Designing a nanobody against ribosomal protein uS8

The target is small ribosomal subunit protein uS8 from the Parcubacteria group.

Target sequence: MTDPIRDMFTRIRNAQAVSKKTVTLPFSKFKWQILKVLKDEHYVEEFIRRGRKNKKFIEVVLGYDEESRPRISSIEPMSKQSRRMYWGVADMRPARSGMGIYVVSTSKGVMSSYVAKKMNVGGEVICEIW

Starting nanobody, numbered sequentially along the chain: QVQLVETGGGLVQAGGSLRLSCVASGGTFKIIAMGWFRQAPGKERDFVAGIRWSGGFTYYQDSVKGRFTISRDNAKNTVYLQMNSLKPEDTAVYYCKARVLLLPRGGSGLEVWGRGTLVTVSS

A model of the two together, with the target as the first chain:
Amino acid sequence: MTDPIRDMFTRIRNAQAVSKKTVTLPFSKFKWQILKVLKDEHYVEEFIRRGRKNKKFIEVVLGYDEESRPRISSIEPMSKQSRRMYWGVADMRPARSGMGIYVVSTSKGVMSSYVAKKMNVGGEVICEIW
Amino acid sequence: QVQLVETGGGLVQAGGSLRLSCVASGGTFKIIAMGWFRQAPGKERDFVAGIRWSGGFTYYQDSVKGRFTISRDNAKNTVYLQMNSLKPEDTAVYYCKARVLLLPRGGSGLEVWGRGTLVTVSS
């Protein structure tokens, strides 16, 4: 059983555990959309498409402070390939008492739970991050 | 170092009002979110209200919804908690918490606590 989104989160966690500056992931449009939310919420510094031919990758630039403390304290998958987790607008709630976010895939795009609630859309809850 | 300083606590009778303030200062930073927590004696620290700095999205624990209002002043790096219709069960030490991004590098998402301010609601 392979879950590419859970694999992305595992690769990011493992890279941070050894203080890597970047982590490389196989490209997908969905990963790209998730990473845009993470960059906008200041969890990653940058992400760049790389590769050649028809074999593309994403290079994610991770953020650390002057003491090498990482920007991401926790990134937990919420939805699995075997079982998707969906929330309606009424189900949207703050992550980690408002200090984190949920990343939600909606009909209007991938966004934070705060933006989804403002846009009055529900969707699949991908992860909790803080 | 980023520091949070709460003010506005005190003694008030049931049905009364208080306004708490929390100022973030020290160094160069960007506020991501701020919130209020409270801890009554012998109990765990509980969430009260929070605000996302960008966009101003607010959220409240159910027990305070309609009575408490969180707000912010971006220019002063200050969050407020207006507490109305206070009840004896609101008695607690109120703590400010913030998530900040240290500049210029945009380092770790640092979470900082204030030292707390005591609110006592007498019957």

All structures and binding outcomes here are computed predictions, not measurements.

1. I32P and A33V, both in CDR1, are expected to hurt. The new side chains touch the same target residues as the old ones, H42 and M99 respectively. Elsewhere, the binder's Y59 loses its hydrogen bond to the backbone of target G98, and its R99 loses contact with target M99. A stiffer, bulkier CDR1 may disturb its neighbors. The starting design remains the parent.

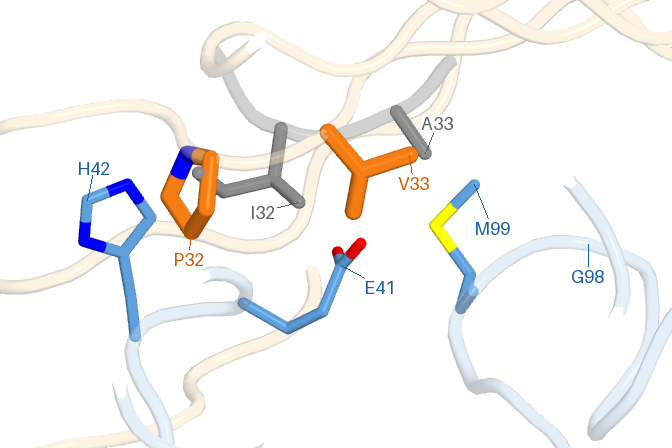
Mutations I32P and A33V near target E41, H42, G98 and M99, with old side chains in gray, new ones in orange and target residues in blue. Each close-up shows one of several predicted models, with close polar atoms joined by dashes; a bond that most other predictions lack is treated as absent in the text.

2. G55I and F57V, in CDR2, are predicted to stabilize the complex. G55 had no steady contact, whereas I55 lies against target Y114 and V115 and hydrogen-bonds to K118 through its backbone. The smaller V57 still reaches Y114 and K118, and the binder's T58 gains a backbone hydrogen bond to target K117. Covering this helix with aliphatic side chains plausibly accounts for the gain. This variant becomes the parent.

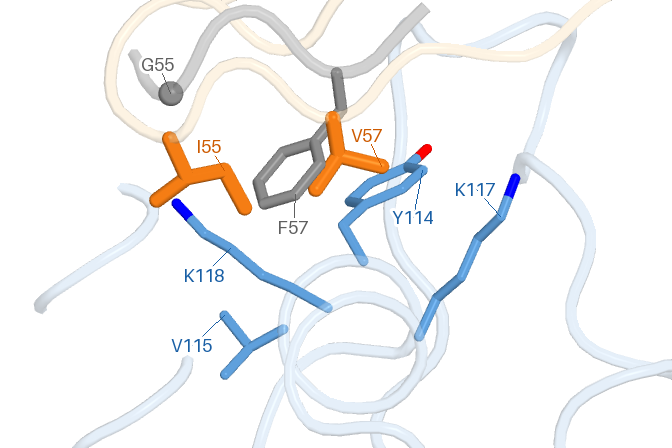
G55I and F57V beside target Y114, V115, K117 and K118.

3. R52K and Y59T, in CDR2, are predicted to be very harmful. In the parent, R52 forms a salt bridge with target E41 and hydrogen-bonds to the backbone of G98 and G100, while Y59 sits against target P94 and G98. The variant cannot be placed reliably on the target. Lysine lacks arginine's spread of hydrogen-bond donors and threonine lacks tyrosine's reach, so either could be responsible. The parent stays.

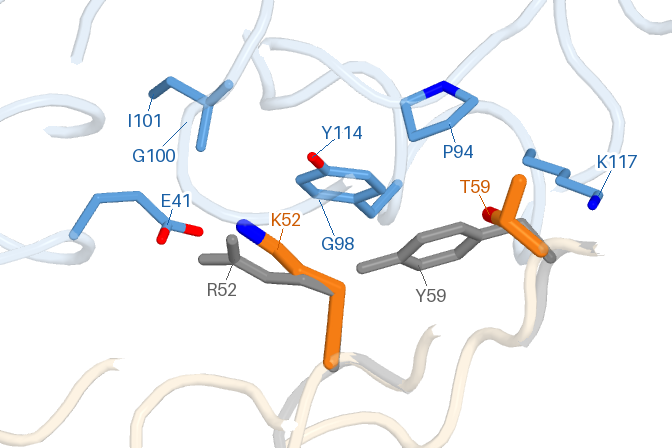
R52K and Y59T laid onto the parent's pose, with target E41, P94, G98, G100 and Y114 among the residues drawn.

4. K30T and A33L in CDR1, with G106D and S108L in CDR3, are expected to reduce affinity sharply. The parent's K30 and A33 only graze the target, while G106 and S108 both hydrogen-bond to target R71. No dependable binding arrangement emerges, so contacts cannot identify the cause. One possibility is that D106 is repelled by the nearby target D65 and E66. None of these mutations is kept.

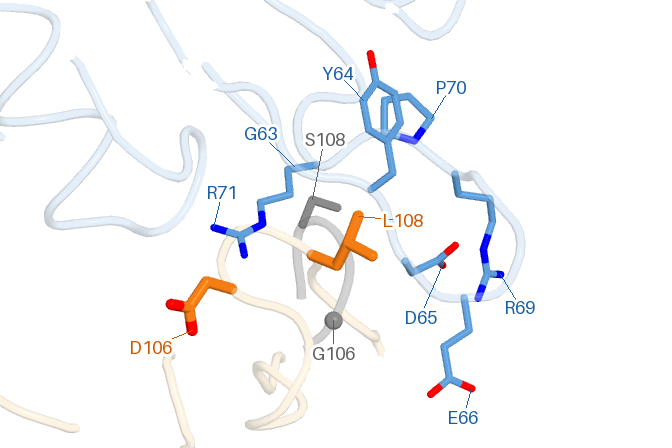
G106D and S108L laid onto the parent's pose, near target D65, E66, R69 and R71.

5. The CDR3 pair R99N and G106Y is predicted to destabilize the complex greatly. The binder's R99 hydrogen-bonded to target Y43 and to the backbone of E41 and M99. Asparagine, probably too short for that job, keeps only a contact with M99. Y106 gives up the backbone bond to target R71 and merely brushes E45 and Y64. The salt bridge from binder E111 to target R96 also disappears, and the parent is retained.

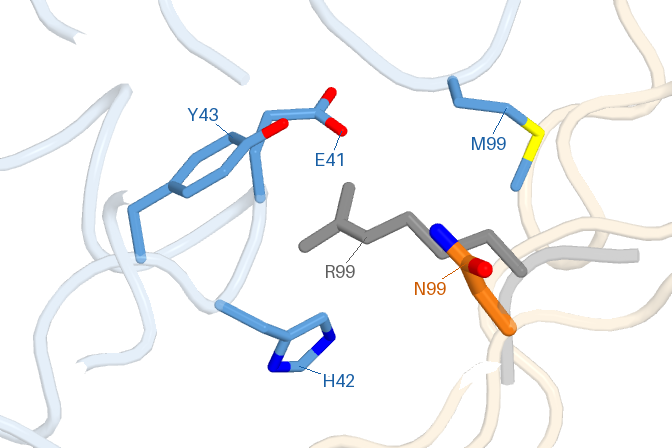
R99N with target E41, H42, Y43 and M99.

6. K97I and E111I, at the two ends of CDR3, are expected to hurt badly. Both isoleucines keep contact with target M99. Replacing K97 removes a positive charge close to target R96, but replacing E111 removes a salt bridge to that same arginine. The lost bridge may contribute, or two beta-branched side chains may fit poorly at the loop's base. The parent is unchanged.

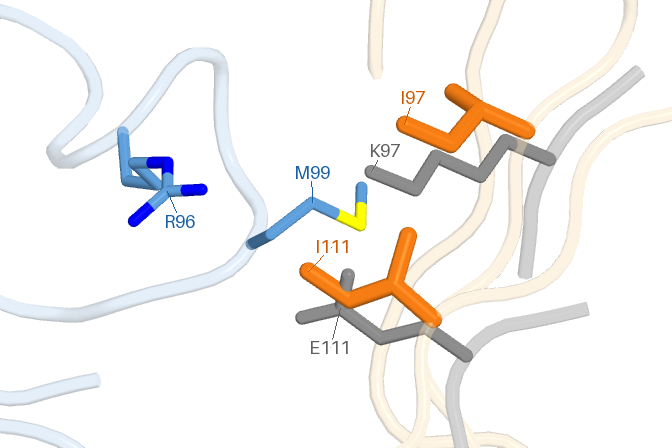
K97I and E111I beside target R96 and M99.

7. R99K and G109L, in CDR3, are expected to enhance affinity. K99 preserves the hydrogen bonds to target Y43 and the M99 backbone, though not the one to E41. Lysine thus seems to have the reach that asparagine lacked. Where G109 had no steady contact, leucine settles against target Y43 and R71. That added nonpolar contact may outweigh the loss of the bond from binder G106 to R71. Both mutations carry forward.

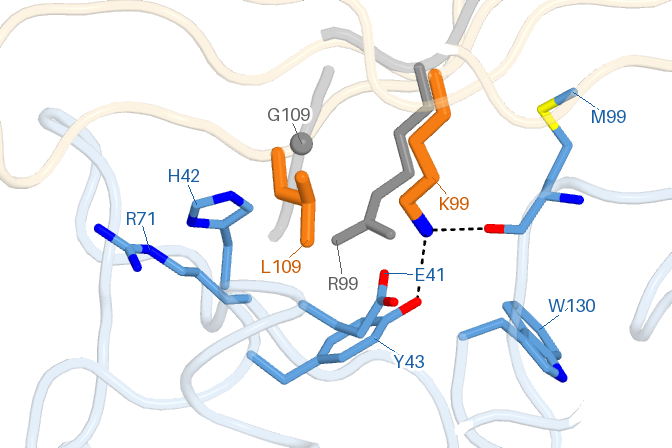
R99K and G109L among target E41, H42, Y43, R71, M99 and W130.

8. With G35F in CDR1 and T58I in CDR2, the complex is predicted to be much less stable. I58 keeps the backbone bond to target K117. F35 presses against target G98 and M99, where glycine hardly reached, while the binder's R52 loses its bonds to the G98 and G100 backbone. The ring probably crowds this target loop, trading well-placed hydrogen bonds for bulk. The variant is dropped.

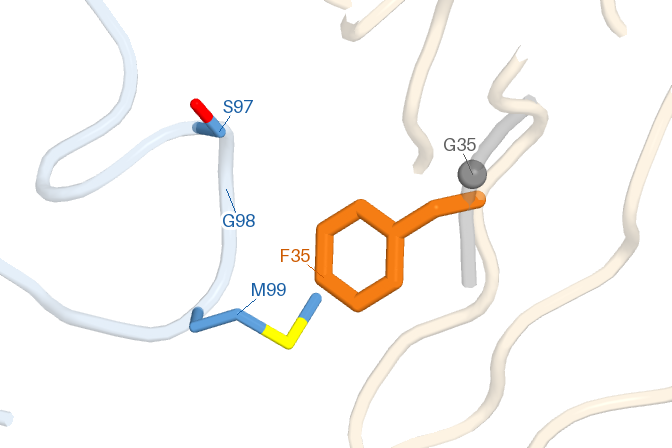
G35F against target S97, G98 and M99.

9. V57Y in CDR2 and R105K in CDR3 are predicted to be harmless, with no clear benefit. Y57 touches target Y114 and K117 in place of K118, and the binder's T58 loses its bond to K117. K105 does not maintain the salt bridge that R105 made with target E45. Either those lost interactions matter little or the new ring offsets them. The parent stays.

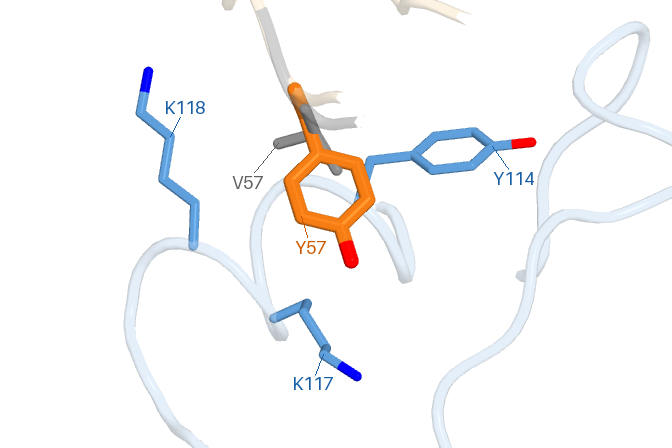
V57Y beside target Y114, K117 and K118.

10. R52K and Y59M in CDR2, with R105D and G106N in CDR3, are expected to reduce affinity greatly. K52 retains the salt bridge to target E41 but not the backbone bonds to G98 and G100, hinting that charge alone is insufficient. M59 leaves G98 and spreads along target M92 to P94, S113, Y114 and K117. Neither D105 nor N106 holds a steady contact, and the salt bridge to target E45 is gone. The blame cannot be divided among the mutations, and none is kept.

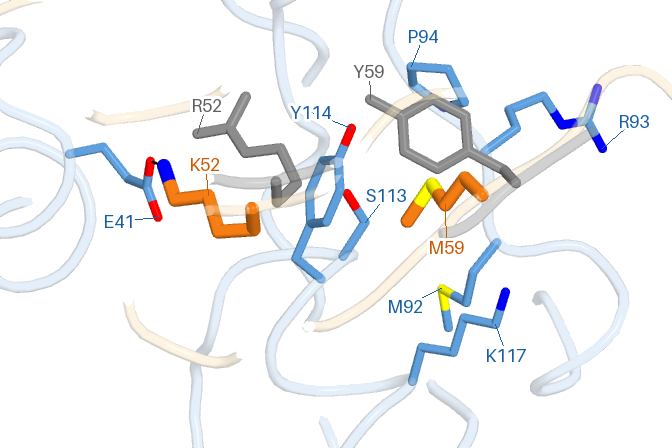
R52K and Y59M with target E41, M92, R93, P94, S113, Y114 and K117.

11. L101Y, P104T, G106R and G107P, all in CDR3, are expected to help. Y101 rests on target H42 as leucine did, and position 104 still has no steady contact. The two glycines only skimmed the target, but R106 now lies along D65 and E66 and hydrogen-bonds to the D65 backbone, while the backbone of P107 bonds to R71. Arginine suits this acidic patch and proline may steady the loop, although neither is tested alone. This is the new parent.

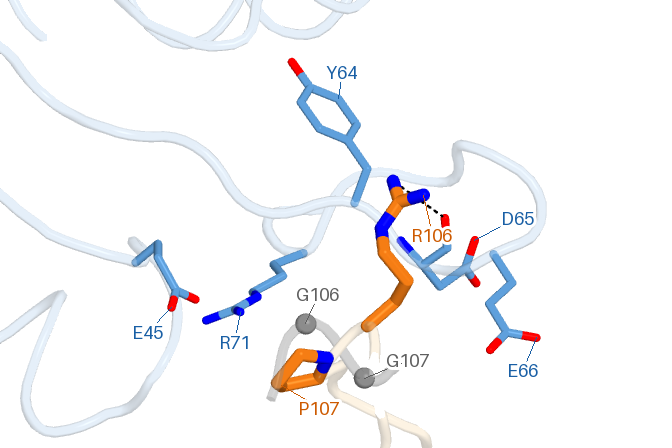
G106R and G107P near target E45, Y64, D65, E66 and R71.

12. The CDR2 mutations R52Y and I55E are predicted to be harmful. Y52 touches target G98, I101 and Y114 and keeps a bond to the G100 backbone, but loses the E41 salt bridge and the G98 hydrogen bond. E55 gains a salt bridge to target K118 while giving up contact with V115. The new ion pair apparently does not make up for these losses, so the parent stands.

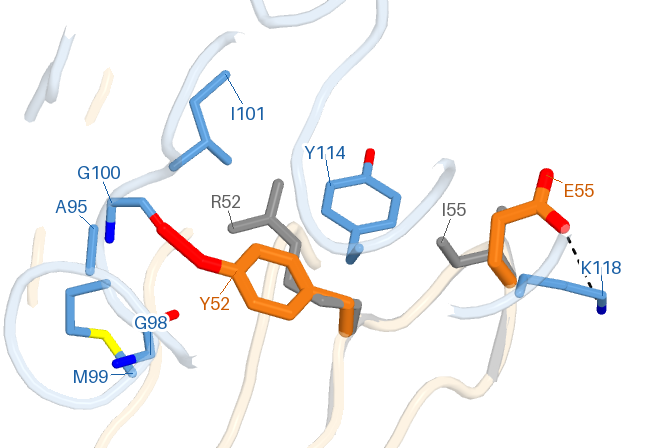
R52Y and I55E with target G98, G100, I101, Y114 and K118 among the residues drawn.

13. I32V in CDR1 and R106K in CDR3 are expected to leave affinity about the same. Residue 32 is only marginally in touch with target E41 and H42 either way. K106 stays against target E66 but loses its hold on D65, including the hydrogen bond. A long, positive side chain may matter more here than that particular bond. The parent is kept.

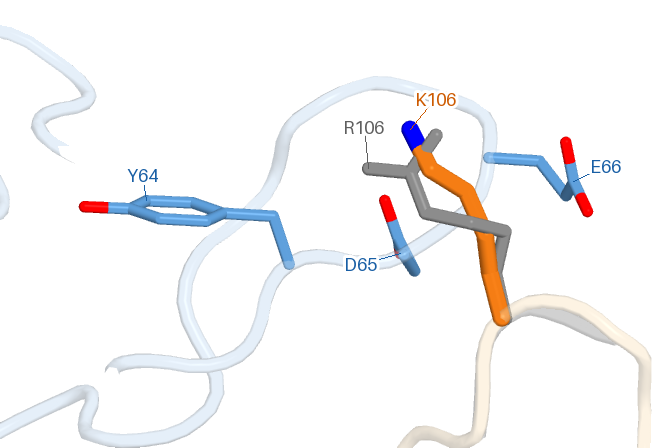
R106K beside target Y64, D65 and E66.

14. Y101F and E111M, in CDR3, are predicted to be neutral. F101 keeps the contact with target H42 and adds R71, so the tyrosine hydroxyl looks dispensable. M111 still touches target M99 but cannot form a salt bridge with R96, and the binder's K97 is no longer close to that arginine. This suggests the lost bridge is not the whole explanation for variant 6. The parent again stays.

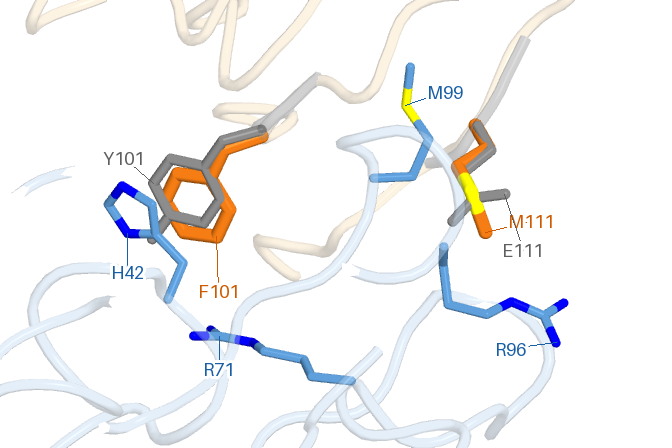
Y101F and E111M with target H42, R71, R96 and M99.

15. K97P and S108I, in CDR3, are predicted to destabilize the complex. P97 still touches target M99, without lysine's charge next to R96, and I108 touches target D65 as serine did. The losses appear elsewhere: the binder's K99 no longer bonds to target Y43 or lies against M99, and its R106 loses the bond to D65. Proline at the base may reshape the loop, though I108 could also contribute. Neither is adopted.

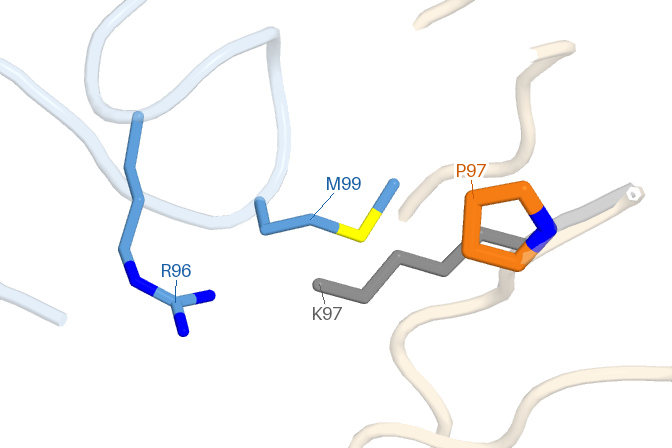
K97P beside target R96 and M99.

16. R52L and Y59L, in CDR2, are expected to hurt severely. The prediction finds no convincing placement for this variant. Leucine cannot reproduce the polar bonds from R52 to target E41, G98 and G100, and it offers less surface than Y59 presented to target P94, G98 and Y114. Every variant that replaces both residues is predicted to fare much worse. The parent is retained.

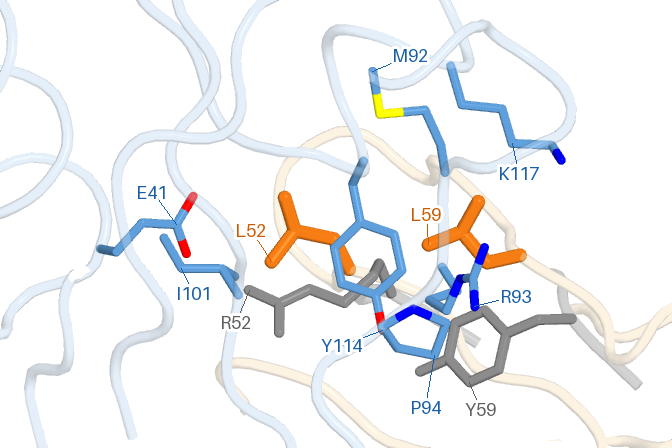
R52L and Y59L laid onto the parent's pose, near target E41, P94, I101 and Y114.

17. R52Y and I55V in CDR2, with S108H and E111L in CDR3, are expected to reduce affinity. Y52 hydrogen-bonds to target E41 in place of the salt bridge and makes neither backbone bond to G98 or G100. V55 loses the contact with target V115 and the backbone bond to K118. H108 and L111 stay on target D65 and M99 respectively, but the R96 salt bridge is lost. The resemblance to variant 12 points toward CDR2, without proving it. The variant is set aside.

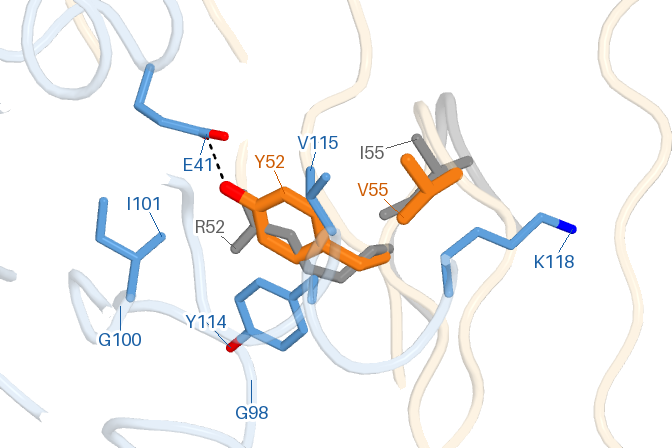
R52Y and I55V with target E41, G98, G100, I101, Y114, V115 and K118.

The best design overall is variant 11, which is predicted to bind far better than the start and has a confidently modelled interface. It carries G55I, F57V, R99K, L101Y, P104T, G106R, G107P and G109L.

Final sequence: QVQLVETGGGLVQAGGSLRLSCVASGGTFKIIAMGWFRQAPGKERDFVAGIRWSIGVTYYQDSVKGRFTISRDNAKNTVYLQMNSLKPEDTAVYYCKAKVYLLTRRPSLLEVWGRGTLVTVSS

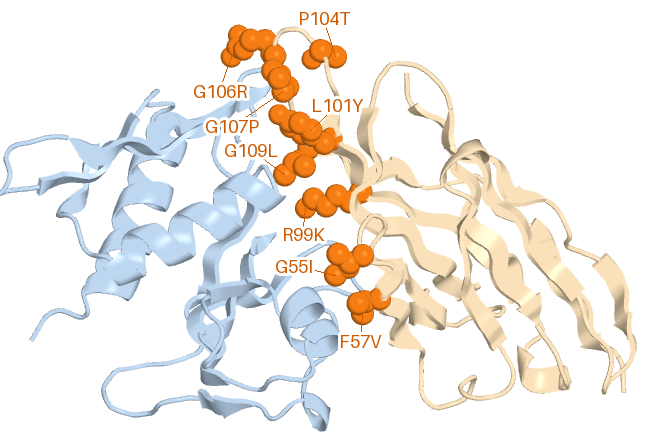
The final complex, with the target in pale blue, the binder in pale orange and the side chains that differ from the start as orange spheres.

The predictions favor a binder that grips the target's R96 to G100 loop and extends onto the surfaces around it. In CDR2, they favor arginine at 52, which engages both target E41 and the loop's backbone, and tyrosine at 59 against target P94, G98 and Y114. Framework residues F37 and F47 meet target S97. The target helix from Y114 to K118 appears to suit isoleucine at binder position 55, with valine or tyrosine at 57.

In CDR3, the favored designs have a long, positive hydrogen-bond donor at 99 for target Y43 and the M99 backbone, and leucine at 109 against target H42 and Y43. They place an aromatic ring at 101 on target H42, arginine or lysine at 106 by the acidic D65 and E66, and proline at 107, whose backbone meets R71. Position 111 tolerates methionine as well as glutamate.

The predictions argue against replacing R52, especially together with Y59, adding bulk at 33 or 35, shortening residue 99 to asparagine, or putting isoleucine or proline at 97, even though lysine there sits near a like charge. Because every variant combines mutations, these preferences for individual positions remain inferences.